Engineer: The target is a bacterial DUF4198 domain-containing protein: MRISTAFLATLLTAATAQAHDLWLDHKANGYELLYGHRHSGHSGQDTIEYKPDAVKQVVCFDTNGKAIGQGATESYPARLAGDCATAYALLSSGYWTKTPYGNKNVPKDQVEVAVSSWLSFEGVKRIDHWGQALARPLTQDLELVPLEDPLALGEGDKLRLLVTFRGQPAAKAVVAYDGKPRGETGPDGLVNVKVRHGGPQAIEATLRRALDGTKADEEVHTSTLSFDLGGRP

The starting binder is a nanobody: EVQLVESGGGLVQPGGSLRLSCAASDYTFSRINYGWYRQAPGKGREFVAAITPSGRTLYADSVKGRFTISRDNSKNTVYLQMNSLRAEDTAVYYCAALPQDPFEPDYWGQGTQVTVSS

Backbone model:
Amino acid sequence: MRISTAFLATLLTAATAQAHDLWLDHKANGYELLYGHRHSGHSGQDTIEYKPDAVKQVVCFDTNGKAIGQGATESYPARLAGDCATAYALLSSGYWTKTPYGNKNVPKDQVEVAVSSWLSFEGVKRIDHWGQALARPLTQDLELVPLEDPLALGEGDKLRLLVTFRGQPAAKAVVAYDGKPRGETGPDGLVNVKVRHGGPQAIEATLRRALDGTKADEEVHTSTLSFDLGGRP
Amino acid sequence: EVQLVESGGGLVQPGGSLRLSCAASDYTFSRINYGWYRQAPGKGREFVAAITPSGRTLYADSVKGRFTISRDNSKNTVYLQMNSLRAEDTAVYYCAALPQDPFEPDYWGQGTQVTVSS
Repeated sequence: MRISTAFLATLLTAATAQAHDLWLDHKANGYELLYGHRHSGHSGQDTIEYKPDAVKQVVCFDTNGKAIGQGATESYPARLAGDCATAYALLSSGYWTKTPYGNKNVPKDQVEVAVSSWLSFEGVKRIDHWGQALARPLTQDLELVPLEDPLALGEGDKLRLLVTFRGQPAAKAVVAYDGKPRGETGPDGLVNVKVRHGGPQAIEATLRRALDGTKADEEVHTSTLSFDLGGRP
Repeated sequence: EVQLVESGGGLVQPGGSLRLSCAASDYTFSRINYGWYRQAPGKGREFVAAITPSGRTLYADSVKGRFTISRDNSKNTVYLQMNSLRAEDTAVYYCAALPQDPFEPDYWGQGTQVTVSS
């Protein structure tokens, strides 16, 4: 495996150091895709305007896992009409290169000195209604798949997850709850997370994959599973 | 844990020279990018020079031709040779380790004062 010792140390800190959240905000007539600091601790959330061309997919799935709608992505914020059992979005801002002057949104072959470079993918899956057909991957992207109805859980319950990539179990994905690392997947892609509170839930997975790197050294995939529970947050 | 200790600062006349050293405590030294940065009173920290594991270098325009960054992997040490010093080079100089991992924070030394006084 090409994952270095630095990757292991980074998994312990990097999962919590992902500075931005991606979420689907549910409105009366649909969803908005938002980016920024969802957990700022005050009444105001800090949103950051992403470029519309970074939005690669916005899809509505029914309780049978059938895609029943696609979002409007031509302007900020990306929007998805209707009420979905699962709403899914994928954001990719492309290539990033760390330089001594700071991070640049370019491939590494466009800078004089590259410290590192990555291709970024960020997904979010929001579940509002459950059906057993949803206990499978719905996408080819990094995805967290609840194996049982997550909306039936309460504080202290076990959330059983399968993490998938390209529809297959993903090993070595770091899983965080509210930004704190809680586990890492093995070859079977499985991980359990203890529900720690009611209200909004956010579970994040991070997977890093080496590239044959003329433009980047690795792909960095993140994915957030979100859903709301009753009770106190 | 990466610790960085700068040394070699001091008071020097304009046109003079100083050599800064940065000792690193981490045995991964040969795989890490390093840089020198500086902060003058009342200003933000600015880039001075960087060196890759393979020895490629990058300099800020304000120091090209006057400053030379180098590294000695056997001693886990990075150097900044500063020649033709000017009053505007007066600053606290910081050594930084720049990990390749995008999620790992940069590591900073405590700094060494360079004062160029006429």

Where does it sit?

Analyst: On target loops around P100 and V113, and strands carrying K98, V115, W118 and R208. Numbering is sequential along each chain, not an antibody scheme. Every structure here, and every gain, loss or tie, is computed rather than measured.

Engineer: Binder N33 and Q100 touch target V115, while F103 rests against target A14, Q18, R208 and V220. Characterise the effect of N33Q, Q100K and F103D.

Analyst: Predicted binding suffers. The pose shifts, with Q33 hydrogen-bonding to target A114 and D103 pairing with R208. Lost aromatic packing may outweigh these gains, though no edit is isolated.

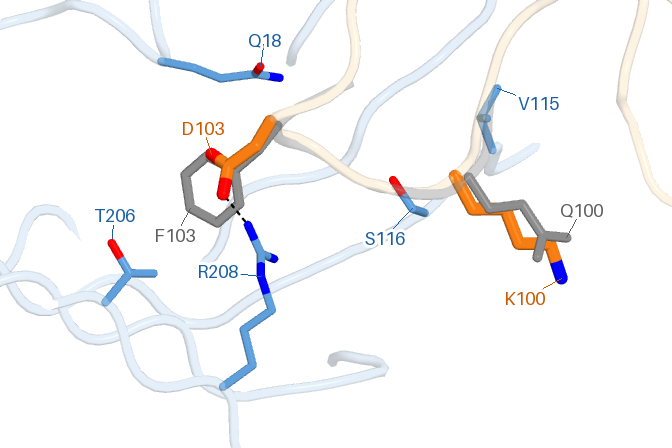
F103D and Q100K near target V115 and R208, with old side chains gray, new ones orange and target residues blue. Throughout, dashed lines are the polar contacts of just the one model drawn; the text follows the consensus of the predictions, so the two can differ.

Engineer: Binder Y59 only grazes target Y101. Does combining N33D, Y59L and F103P weaken binding, as my colleague thinks?

Analyst: No, computed binding is comparable, so the parent sequence stays. D33 hydrogen-bonds to target S116, and P103 meets H20 and I48. The pose differs, so this says little about the original contacts.

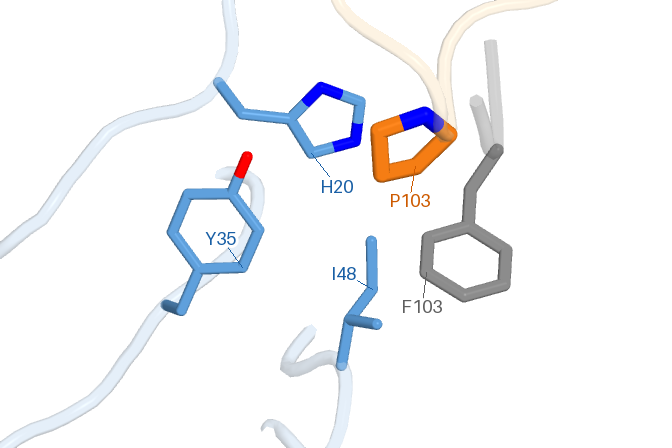
F103P near target H20 and I48, in the new pose.

Engineer: Binder R56, in CDR2, hydrogen-bonds to the backbone of target E112. Could R56K cost some grip?

Analyst: No, the modelled grip tightens, and this becomes the parent sequence. Lysine keeps the bond and lies against target E112 and V113, while binder F103 leaves Q18 as the pose shifts. The slimmer tip may fit this loop better.

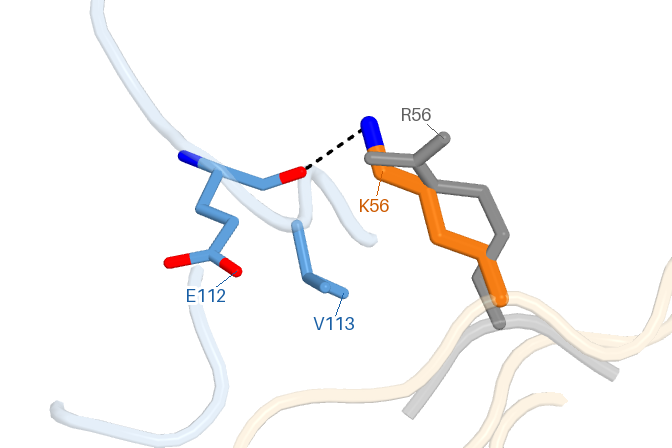
R56K beside target E112 and V113.

Engineer: Binder N33, in CDR1, leans on target V115. Is the N33Y candidate stronger or weaker?

Analyst: Stronger, by prediction, and it is carried forward. Y33 covers target V113 and V115 and hydrogen-bonds to A114's backbone. In the shifted pose, binder Q100 also bonds to V115's backbone. A ring with a polar tip plausibly suits two valines flanking accessible backbone.

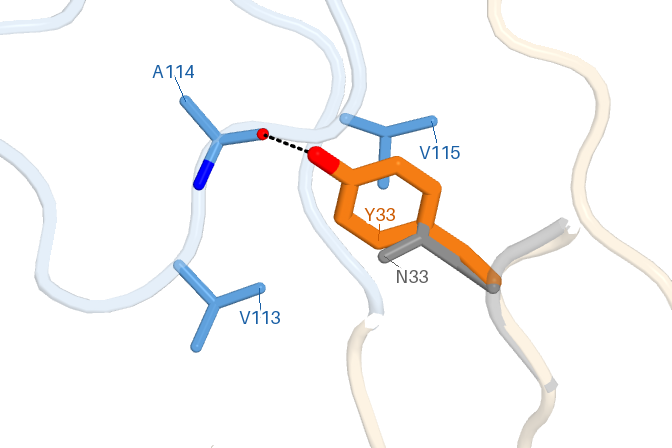
N33Y beside target V113, A114 and V115.

Engineer: Would Y33Q, replacing that ring on the valines, hurt the grip?

Analyst: Yes, predicted binding weakens greatly. No reliable pose emerges, so lost ring packing is only a likely explanation.

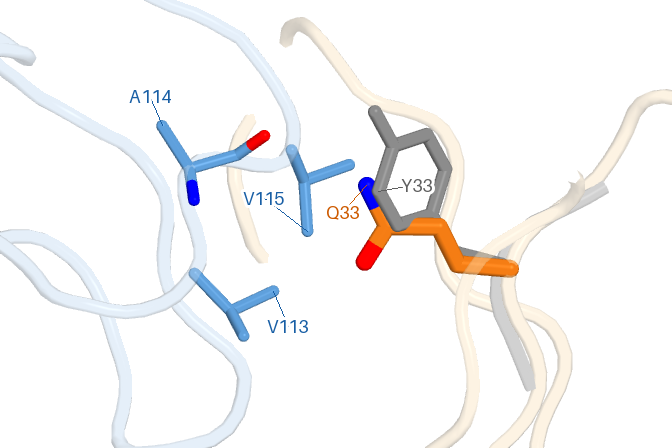
Y33Q overlaid on the earlier pose, near target V113 and V115.

Engineer: Binder T52 touches target V113, L58 spans P100, Y101, E112 and V113, and binder D101 pairs with target R208. Does a candidate with T52V, L58I and D101K hold more tightly?

Analyst: Seemingly not; its computed grip loosens sharply. It docks differently, with I58 on target V115, V52 hardly reaching it, and K101 bonding to H20 and E204. Reversing the charge facing R208 could be responsible, but so could disturbed loop packing.

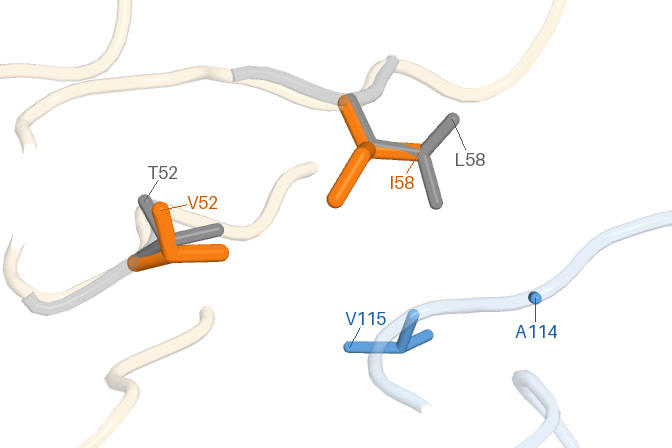
L58I and T52V near target A114 and V115, in the new pose.

Engineer: Binder P102, in CDR3, rests on target W118. Characterise the effect of P102I.

Analyst: Predicted binding suffers badly, with no dependable pose whose contacts could explain why.

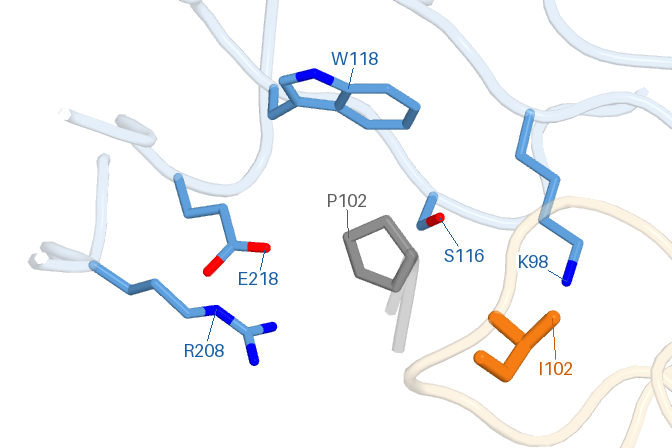
P102I overlaid on the earlier pose, near target W118.

Engineer: Binder F103 lies against target R208 and V220. My colleague thinks F103Y binds more poorly. Is that true?

Analyst: Yes, the prediction agrees. The pose shifts: Y103 keeps only V220, and binder T52 loses target V113. The added hydroxyl may be awkward to accommodate in this setting.

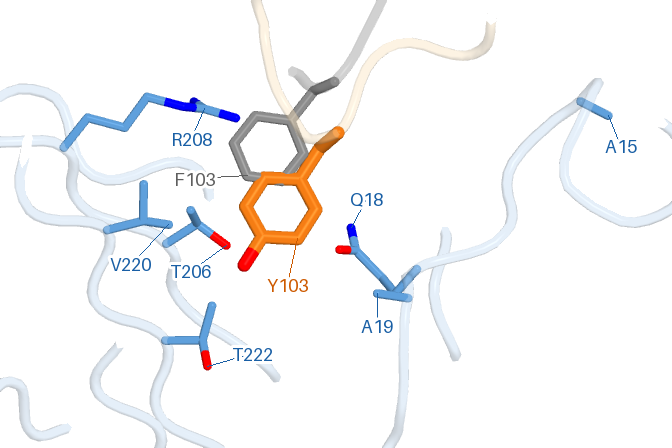
F103Y near target R208 and V220.

Engineer: Binder Q100 bonds to target V115 and S116, P102 touches W118, and P105 has no lasting contact. Could Q100K, P102I and P105D together cost some grip?

Analyst: No, the modelled grip tightens, and all three enter the parent sequence. K100 keeps both bonds, I102 sits on W118, and D105 just brushes target Q18. These contacts hardly explain the gain. Since P102I alone is so damaging, its effect apparently depends on its CDR3 neighbours.

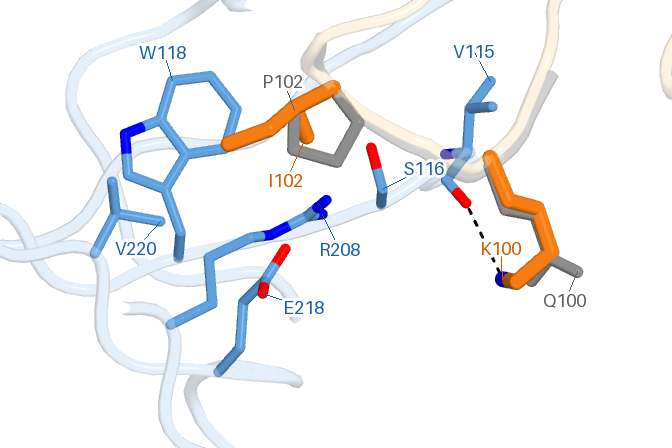
P102I and Q100K near target V115, S116 and W118.

Engineer: Binder K56 bonds to target E112, I102 touches W118, and F103 now meets T206, R208 and V220. Do K56R, I102P and F103Y make a stronger binder or a weaker one?

Analyst: A much weaker one, as computed. R56 keeps its bond, P102 adds target R208 and Y103 adds T222, but binder K100 loses its bond to V115. That bond may matter more than the added packing, though the edits cannot be separated.

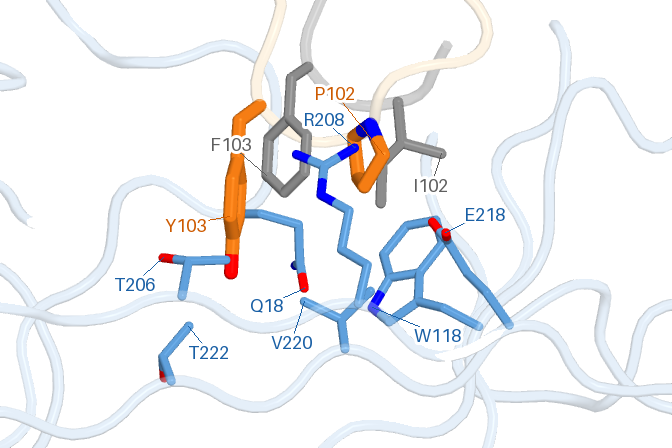
F103Y and I102P near target W118, R208 and T222.

Engineer: Binder K100 hydrogen-bonds to target V115 and S116. Would K100R hurt the grip?

Analyst: No, binding is expected to hold steady, and K100 stays. Arginine keeps both bonds, adding contact with V115 and a salt bridge to target D217. The cost of shedding water may offset that pairing.

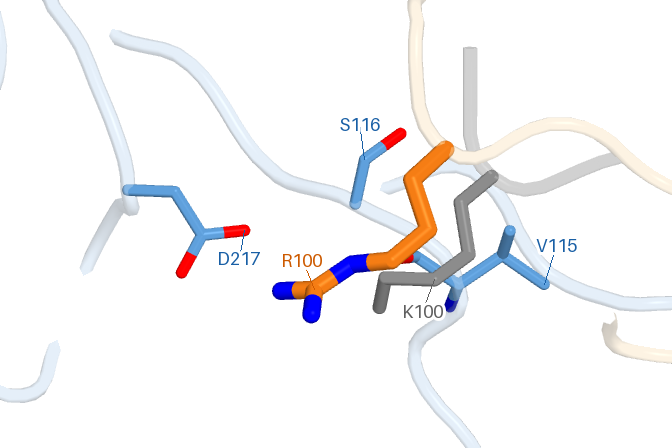
K100R near target V115, S116 and D217.

Engineer: Binder I102 sits on target W118. Does the I102R candidate hold more tightly?

Analyst: Seemingly not; its predicted grip loosens. Arginine still reaches W118 in a shifted pose, but its charge may be unwelcome near target R208.

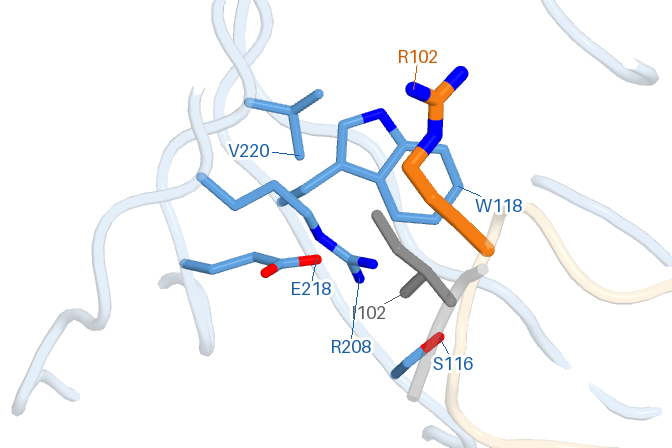
I102R near target W118, R208 and E218.

Engineer: Binder Y33 covers the target's valines, L58 lies across both target loops, and L98 touches P100 and V115. Characterise the effect of Y33R, L58F and L98Y.

Analyst: Computed binding suffers severely, and no trustworthy pose remains. Added charge and bulk may disrupt this largely nonpolar patch, but no single edit can be blamed.

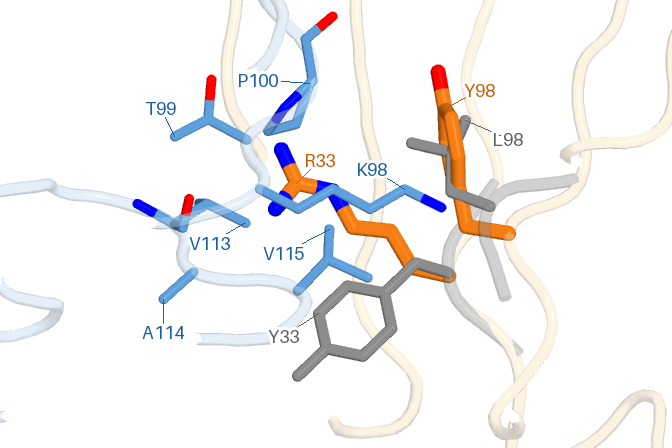
Y33R and L98Y overlaid on the earlier pose, near target P100 and V115.

Engineer: My colleague suspects that I102E, making the binder's contact with target W118 acidic, weakens binding. Is that so?

Analyst: Yes, and the predicted loss is large. E102 keeps W118 and pairs with target R208, but approaches the negative E218. The pose shifts, and binder K100 loses its V115 bond. With both charges nearby on the target, this spot seems to suit neither charge on the binder.

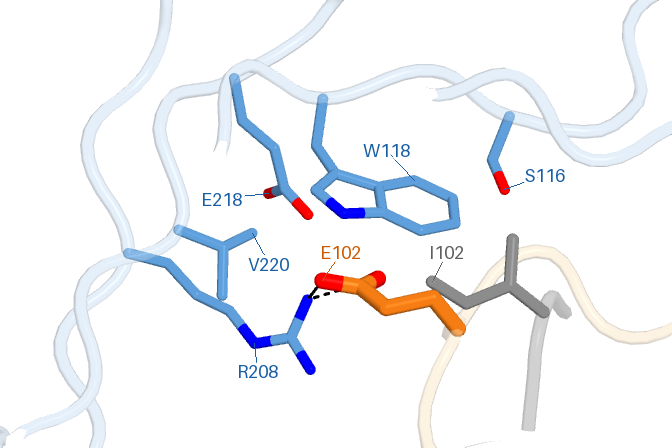
I102E near target W118, R208 and E218.

Engineer: Binder F103 contacts target T206, R208 and V220. Could F103Y alone cost this parent sequence some grip?

Analyst: No, the modelled grip stays about the same, and F103 is retained. Y103 touches target Q18 and R208. The altered CDR3 may accommodate the hydroxyl better than the earlier loop does.

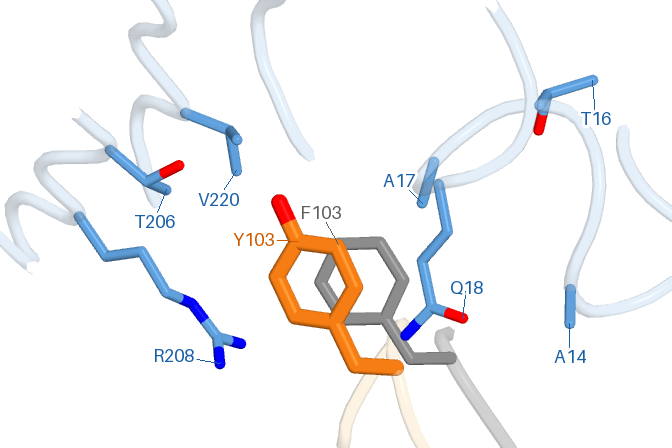
F103Y near target Q18, R208 and V220.

Engineer: Which candidate is best overall?

Analyst: The one carrying N33Y, R56K, Q100K, P102I and P105D, predicted to bind far better than the start, with a confidently modelled interface: EVQLVESGGGLVQPGGSLRLSCAASDYTFSRIYYGWYRQAPGKGREFVAAITPSGKTLYADSVKGRFTISRDNSKNTVYLQMNSLRAEDTAVYYCAALPKDIFEDDYWGQGTQVTVSS

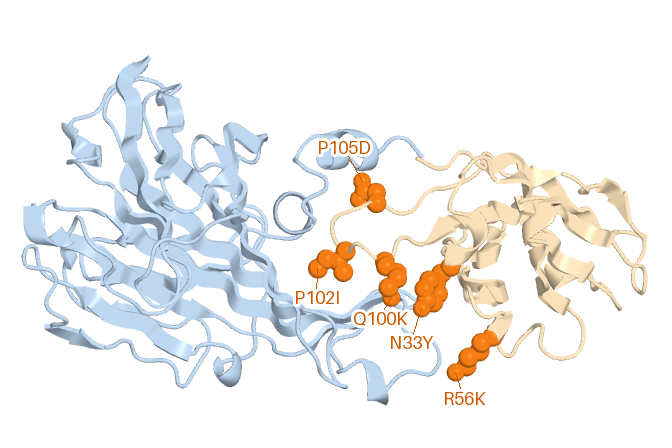
The final complex, with the target pale blue, the binder pale orange and the changed side chains as orange spheres.

Engineer: What does this target want from a binder?

Analyst: The predictions favor nonpolar packing supported by hydrogen bonds to backbone. Binder Y33 covers target V113 and V115, while Y37, F47, A50, L58 and L98 surround target P100. Lysine suits binder position 56, and either lysine or arginine suits 100. Acidic binder D101 and D106 pair with target R208 and K98, though neither is tested alone.

At binder position 102, they favor an uncharged side chain against target W118, with isoleucine succeeding here only alongside K100 and D105. At 103, phenylalanine is the steadier aromatic choice. They disfavor charge at 102, glutamine replacing Y33, and combined edits that disturb the nonpolar patch. A new salt bridge alone is no assurance of better predicted binding.